# Side-chain choices in a minibinder against NrnA

The starting design was a helical minibinder of 90 residues, modelled against the bacterial bifunctional oligoribonuclease and PAP phosphatase NrnA.

Target sequence: MARVLETLEMDLDLGIASMTVTEEHLRQTGASMEHTDGFIDIPRTVKGINIAMLYTQTGAKQFKLSLRSKGRVNVEKIARRFGGGGHINAAACRIEGDLETIKSRVLQAVKET

Starting binder sequence: SDREDALVIVRFLRRLRKGNKSLQVLISAAPIVLIFMEKNFPPDIVKKLSEHKEKWLSGLDNAKTREEVKKVASEIIKFLQEQFGISDNE

Co-folded model of the target and the binder:
Amino acid sequence: MARVLETLEMDLDLGIASMTVTEEHLRQTGASMEHTDGFIDIPRTVKGINIAMLYTQTGAKQFKLSLRSKGRVNVEKIARRFGGGGHINAAACRIEGDLETIKSRVLQAVKET
Amino acid sequence: SDREDALVIVRFLRRLRKGNKSLQVLISAAPIVLIFMEKNFPPDIVKKLSEHKEKWLSGLDNAKTREEVKKVASEIIKFLQEQFGISDNE
């Protein structure tokens, strides 16, 4: 599962840390979503990070985005922009596209929310 | 395997040390690595990790220079090398 750490990206102006689990990572490690549960704690534990984002590849151009935050940072509003939802500090959505385009759309949504 | 995961982390931290990323990126990345280690390694390794964690996190909180952050990264690398038998040339 540590290969997922290689995908770590941060936008410290927005307070975002993100990682990506590809289908290849899952095949190589036999890992499941539960192995990334530590990412939930990043906003609580790491200063300057208010939103943690995990992209999980579910198909060739299909991704699940999981979002976590703390306090008043409402990730449910972000997920709703992509047809998802959840709770203020924990939300999810599914987004179709290539990963880099998806990441750009999500970052723009954070800026506008 | 746990050793393969440790080797990936060692290589990630070596890259982080050598890179030209901002100080804030370096300070933020090391705690993320520690969280991953705590959630994914065997309990006996996690217990040994916990003996160093406060020192490492305090070092990151107080770091004012890239060299201070690189020192913490180097200590984590050395810890992993010792626990998993990883050499400098892997």
């Amino acid at each position: 599962m540590a290969r997922v750490l290689e995908t770590l990206e941060m936008d410290l102006d927005l307070g975002i840390a993100s990682m990506t689990v590809t289908e290849e990572h899952l095949r190589q490690t036999g890992a499941s979503m539960e192995h990334t549960d530590g990412f939930i704690d990043i906003p609580r534990t790491v200063k300057g990070i208010n939103i943690a984002m995990l992209y999980t590849q579910t198909g060739a151009k299909q991704f699940k985005l999981s979002l976590r935050s703390k306090g008043r940072v409402n990730v449910e509003k972000i997920a709703r922009r992509f047809g998802g939802g959840g709770h203020i500090n924990a939300a999810a959505c599914r987004i179709e596209g290539d990963l880099e385009t998806i990441k750009s759309r999500v970052l723009q949504a954070v800026k506008e929310t | 395997s746990d050793r393969e995961d440790a080797l990936v982390i060692v290589r990630f931290l070596r890259r982080l040390r050598k890179g030209n990323k901002s100080l804030q990126v370096l300070i933020s990345a090391a705690p993320i690595v520690l969280i991953f280690m705590e959630k994914n390694f065997p309990p006996d390794i996690v217990k040994k990790l916990s003996e160093h964690k406060e020192k490492w996190l305090s070092g990151l909180d107080n770091a004012k220079t890239r060299e201070e952050v690189k020192k913490v990264a180097s200590e984590i690398i050395k810890f992993l090398q010792e626990q998993f038998g990883i050499s400098d040339n892997e």

The binder sat mainly on its first two helices. From helix 1, D5, V8, I9 and F12 lay against the target's N-terminal helix, around A2, R3, L5 and E6. From helix 2, V25 and S28 met target M10, while I32, I35 and F36 covered a largely hydrophobic surface including target L5, L8, M19 and I42. Binder K39 and D61 formed salt bridges with target D41 and K47, respectively.

All structures and effects of substitutions were inferred by computation, and none was measured. Each candidate was compared with the reference, the best design up to that point, initially the starting design. Substitutions always refer to the binder.

## 1. V8->Y

With V8->Y in helix 1, predicted affinity fell. Valine had rested against target A2, R3 and E6. Tyrosine added a hydrogen bond to R3 but lost A2, suggesting that a compact side chain suited this helical surface better than a long aromatic one. The reference was unchanged.

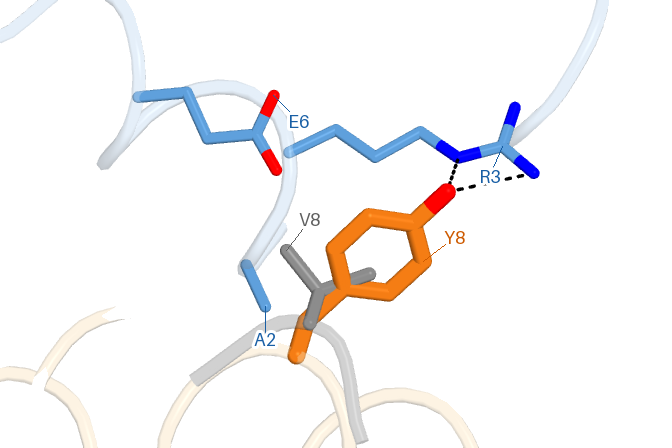
V8->Y is shown beside target A2, R3 and E6, with the old side chain gray, the new one orange and target residues blue. Each close-up shows one of several predicted models, with close polar atoms joined by dashes; a bond that most other predictions lack is treated as absent in the text.

## 2. F36->W

F36->W in helix 2 left predicted binding about level. The larger ring kept target L5 but traded M19 for M1 and A2, and binder D5 gained a hydrogen bond to the backbone of A2. Gains and losses may have cancelled, and phenylalanine stayed.

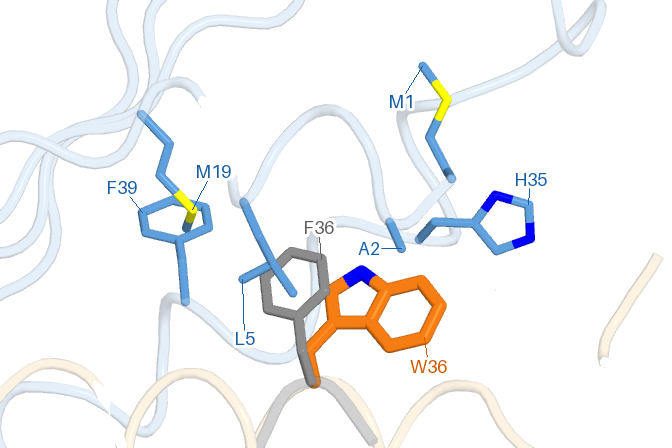
F36->W is shown with target M1, A2, L5 and M19.

## 3. V8->I and D88->P

The candidate combining V8->I and D88->P outperformed the reference in silico and replaced it. Isoleucine preserved valine's contacts with target A2, R3 and E6 while supplying an extra carbon, and binder V25 reached target L12. Position 88, in a loop, had no lasting target contact as either residue. A snugger fit at position 8 was plausible, although neither substitution was tested alone.

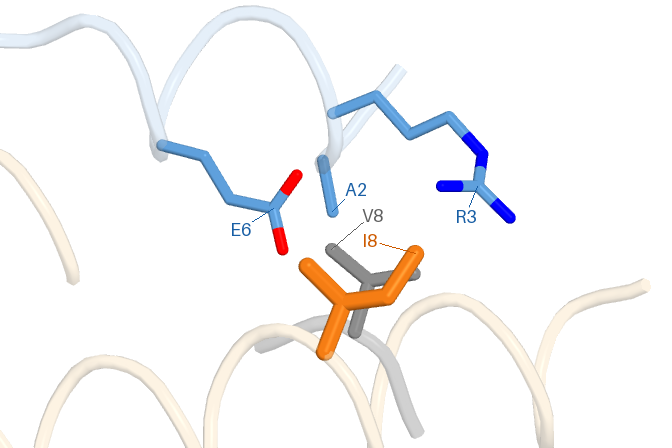
V8->I is shown against target A2, R3 and E6.

## 4. I32->M and D61->Y

I32->M with D61->Y gave a much poorer predicted binder, which was discarded. Methionine retained target L8, I42 and V46 and added P43, but binder F36 shifted from target M19 and G38 toward A2, and binder I35 lost target D41. Position 61, in helix 3, only grazed the target before and after. The longer, more flexible methionine may have unsettled its neighbours, though removing a negative charge near target K47 could also have mattered.

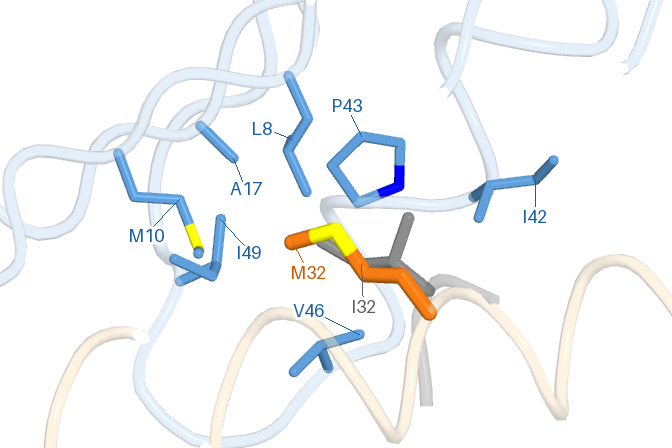
I32->M is shown among target L8, I42, P43 and V46.

## 5. S28->I

The helix 2 substitution S28->I was predicted to weaken binding. Serine had only skimmed the target, whereas isoleucine settled against its hydrophobic M10, V46 and I49. However, binder F12 lost target E6 and binder I35 lost target T45, so the local gain may have cost some fit elsewhere. The reference stood.

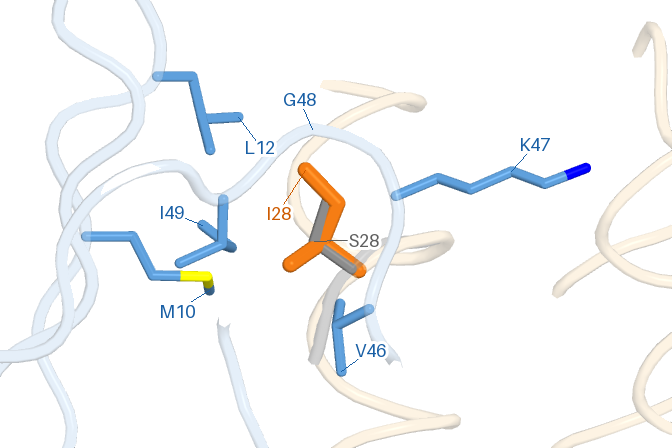
S28->I is shown near target M10, V46 and I49.

## 6. S28->I, V33->A and N40->L

Predicted affinity rose with S28->I, V33->A and N40->L together, and all were carried forward. I28 again met target M10, V46 and I49. Alanine at 33 largely withdrew from target L5. At the same helix's position 40, leucine exchanged asparagine's contact with target E34 and hydrogen bond to the M1 backbone for nonpolar contact with M1 and A2. Binder D5 also gained a hydrogen bond to the A2 backbone.

Since S28->I alone had underperformed against the same reference, one or both of its companions made the difference, perhaps by letting helix 2 sit more comfortably.

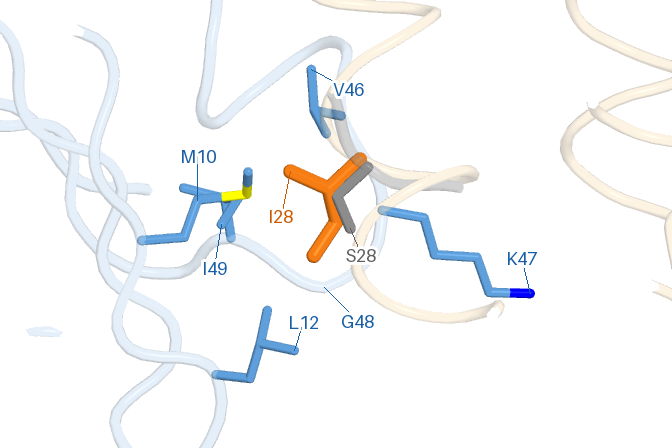
S28->I is shown with target M10, L12, V46 and I49.

## 7. P31->L

P31->L in helix 2 was predicted to bind far more weakly and was dropped. Leucine pressed against target V46, which proline had only brushed, and binder V25 and I28 gained target L12. Meanwhile binder D5, I9 and I35 lost target M1, A2 and T45, respectively. Proline constrains the backbone, so replacing it may have altered the helix's shape and the seating of the whole binder.

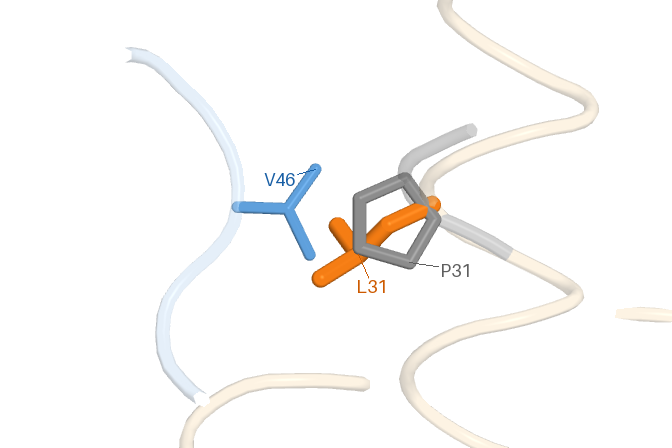
P31->L is shown next to target V46.

## 8. D5->F, I28->L and I35->V

The combination of D5->F, I28->L and I35->V underperformed badly in silico and was not kept. Phenylalanine made no stable target contact, forfeiting aspartate's hydrogen bond to the backbone of target A2. Leucine kept target M10 but lost V46 and I49, and valine lost target I42. All three remained or became hydrophobic, yet each lost partners, suggesting that shape and hydrogen bonding mattered too.

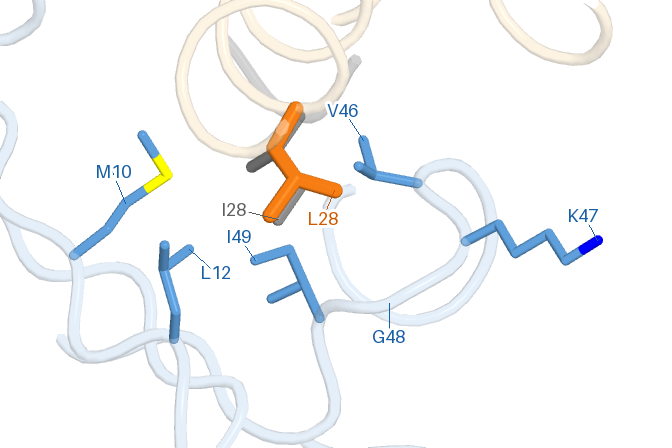
I28->L is shown with target M10, V46 and I49.

## 9. I28->Y and L40->N

A candidate carrying I28->Y and L40->N was expected to be a weaker binder. Tyrosine kept target V46 and I49 and spread to L12, K47 and G48, but left M10. Asparagine at 40 touched target M1 without reaching A2, and binder D5 lost M1. Either substitution could have been responsible, and the reference retained its aliphatic residues.

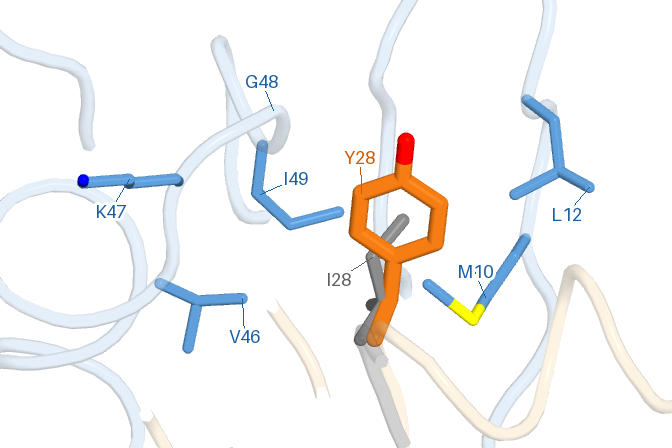
I28->Y is shown among target M10, L12, V46, K47, G48 and I49.

## 10. I32->S and K39->Q

Predicted affinity dropped steeply with I32->S and K39->Q, which were both discarded. I32 had lain against target L8 and I42, and K39 had paired with target D41. The candidate could not be placed reliably on the target, so its contacts were unknown. A small polar serine would be expected to cover that hydrophobic patch poorly, and neutral glutamine cannot form a salt bridge.

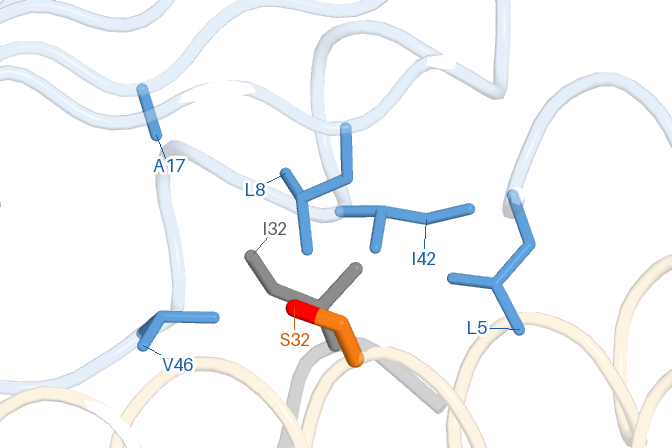
I32->S is shown with target L5, L8, I42 and V46.

## 11. I9->M and F36->L

I9->M together with F36->L produced a poorer predicted binder, leaving the reference in place. In helix 1, methionine added target L5 to the existing A2 contact, while leucine at 36 still met target L5 and M19. Elsewhere, binder F12 lost target L8, D5 lost target M1, and the salt bridge from binder K39 broke. Leucine may have filled the space less fully than an aromatic ring, but its effect was not isolated.

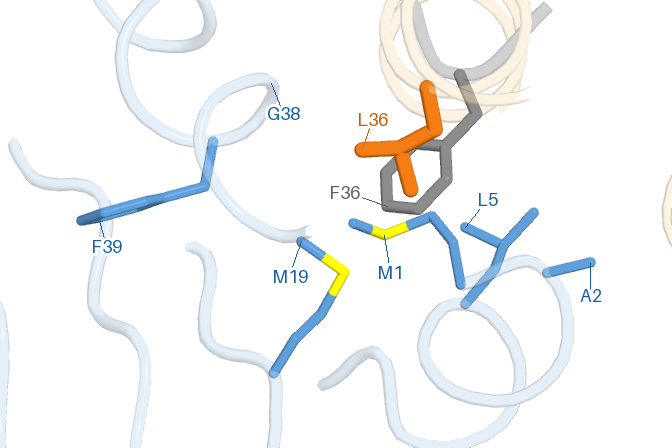
F36->L is shown near target L5, M19 and F39.

## 12. F12->M and I35->M

With F12->M and I35->M, the design was predicted to bind much more weakly, and neither was retained. Methionine at 12 held target L5 but no longer reached L8. At 35 it met the same target residues as isoleucine: G38, D41, I42 and T45. Losing the broad ring at 12 was one possible cause, though these modest contact changes did not account for so large a fall.

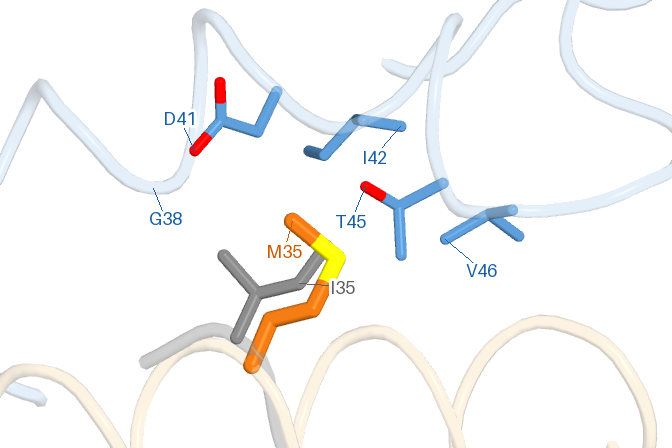
I35->M is shown against target G38, D41, I42 and T45.

## 13. I8->R, I35->V and K39->R

The candidate with I8->R, I35->V and K39->R fell far below the reference in silico and was set aside. R8 formed a salt bridge with target E6 but also brought its positive charge close to target R3. V35 lost target D41 and I42, while R39 preserved lysine's salt bridge to D41. Charge repulsion and poorer packing could both have contributed.

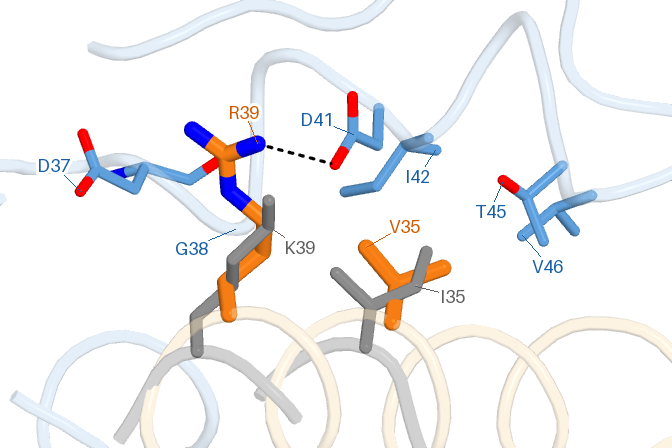
I35->V and K39->R are shown with target D37, G38, D41, I42 and T45.

## 14. I35->G

I35->G gave a better predicted binder, which became the reference. Isoleucine had covered target G38, D41, I42 and T45, whereas glycine scarcely met I42. Its neighbours gained instead: binder P31 reached target V46, I32 reached P43, and F36 reached I42. The gain came despite the loss of binder K39's salt bridge and D5's contact with target M1.

Glycine usually destabilizes helices, but here removing the side chain probably let helix 2 approach the target more closely. Valine and methionine, tested only in combinations, would have left bulk in the way.

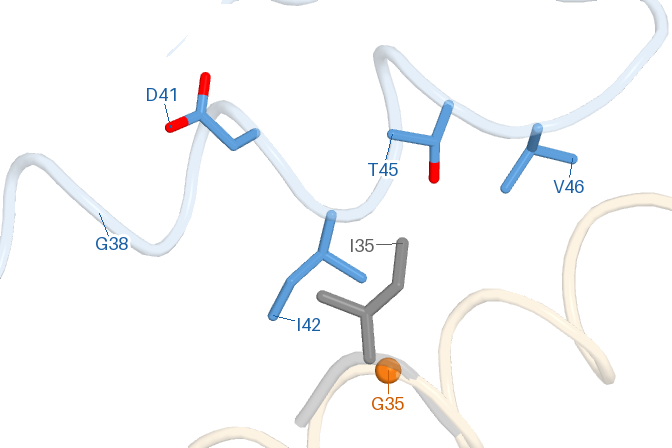
I35->G is shown opposite target G38, D41, I42 and T45.

## 15. K78->S

K78->S made no appreciable difference to predicted affinity. Neither lysine nor serine at this helix 4 position had a persistent target contact, consistent with that result. The reference kept lysine.

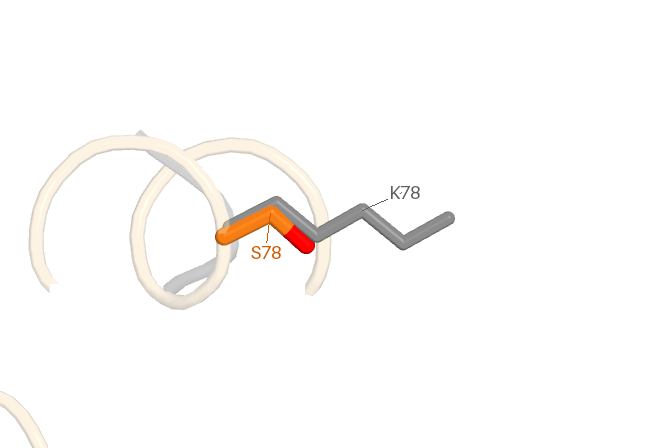
K78->S is shown, with no target residue near enough to draw.

## 16. D44->H

With D44->H, the candidate performed about as well as the reference in silico and was not adopted. This helix 3 position did not engage the target with either side chain, so removing its negative charge apparently mattered little.

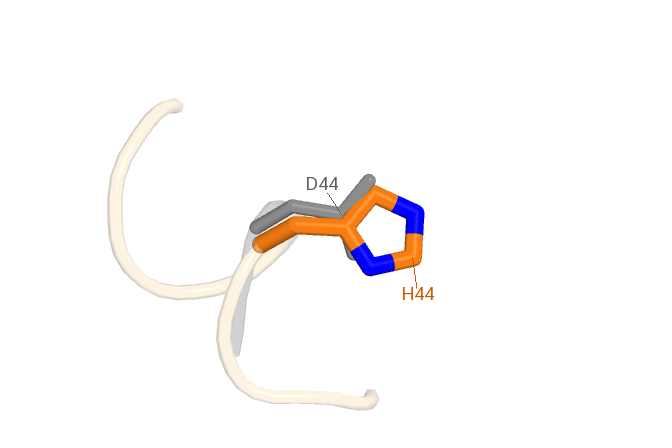
D44->H is shown without target residues, as none lay close enough.

## 17. F36->W

F36->W on this reference lowered predicted affinity sharply and was not kept. Tryptophan retained phenylalanine's contacts with target V4, L5, M19, F39 and I42, adding A2 and a hydrogen bond to the M1 backbone. However, binder D5 lost its hydrogen bonds to the backbone of target M1 and A2, and binder I9 lost A2.

The same substitution had been neutral in candidate 2. The interface had since closed around position 36, and perhaps could no longer accommodate the larger ring without displacing helix 1.

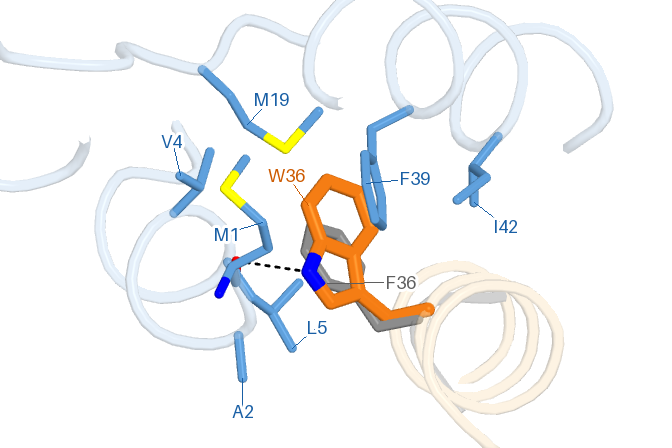
F36->W is shown among target M1, A2, V4, L5, M19, F39 and I42.

## The resulting design and the target's preferences

The best design was candidate 14, carrying V8->I, S28->I, V33->A, I35->G, N40->L and D88->P. It was predicted to bind far more tightly than the starting design, with a confidently modelled interface.

Final binder sequence: SDREDALIIVRFLRRLRKGNKSLQVLIIAAPIALGFMEKLFPPDIVKKLSEHKEKWLSGLDNAKTREEVKKVASEIIKFLQEQFGISPNE

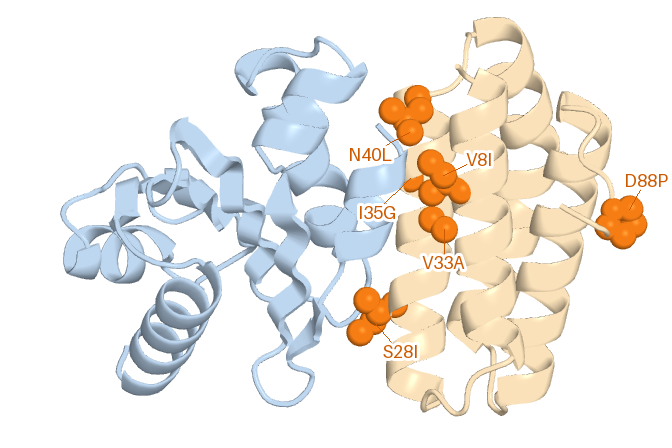
The final complex is shown with the target pale blue, the binder pale orange and side chains differing from the start as orange spheres.

The predictions favored a closely fitted hydrophobic interface with a polar anchor at the target's N terminus. In binder helix 1, this meant D5 hydrogen bonding to the backbone of target M1 and A2, compact aliphatic residues at 8 and 9, and F12 over target L5 and L8.

In binder helix 2, they favored I28 against target M10, V46 and I49, provided A33 and L40 accompanied it, along with proline at 31 and isoleucine at 32 over target L8, I42 and P43. Position 35 did best with no side chain, and position 36 with phenylalanine among target V4, L5, M19, F39 and I42. Several of these preferences rested on combined substitutions and were therefore tentative.

The predictions argued against tyrosine at binder position 8, leucine at 31 and tryptophan at 36 in the closely fitted interface. Less directly, they disfavored a positive charge beside target R3 and a small polar residue at binder position 32. Above all, they favored side chains that let their neighbours fit, even at the price of contacts of their own.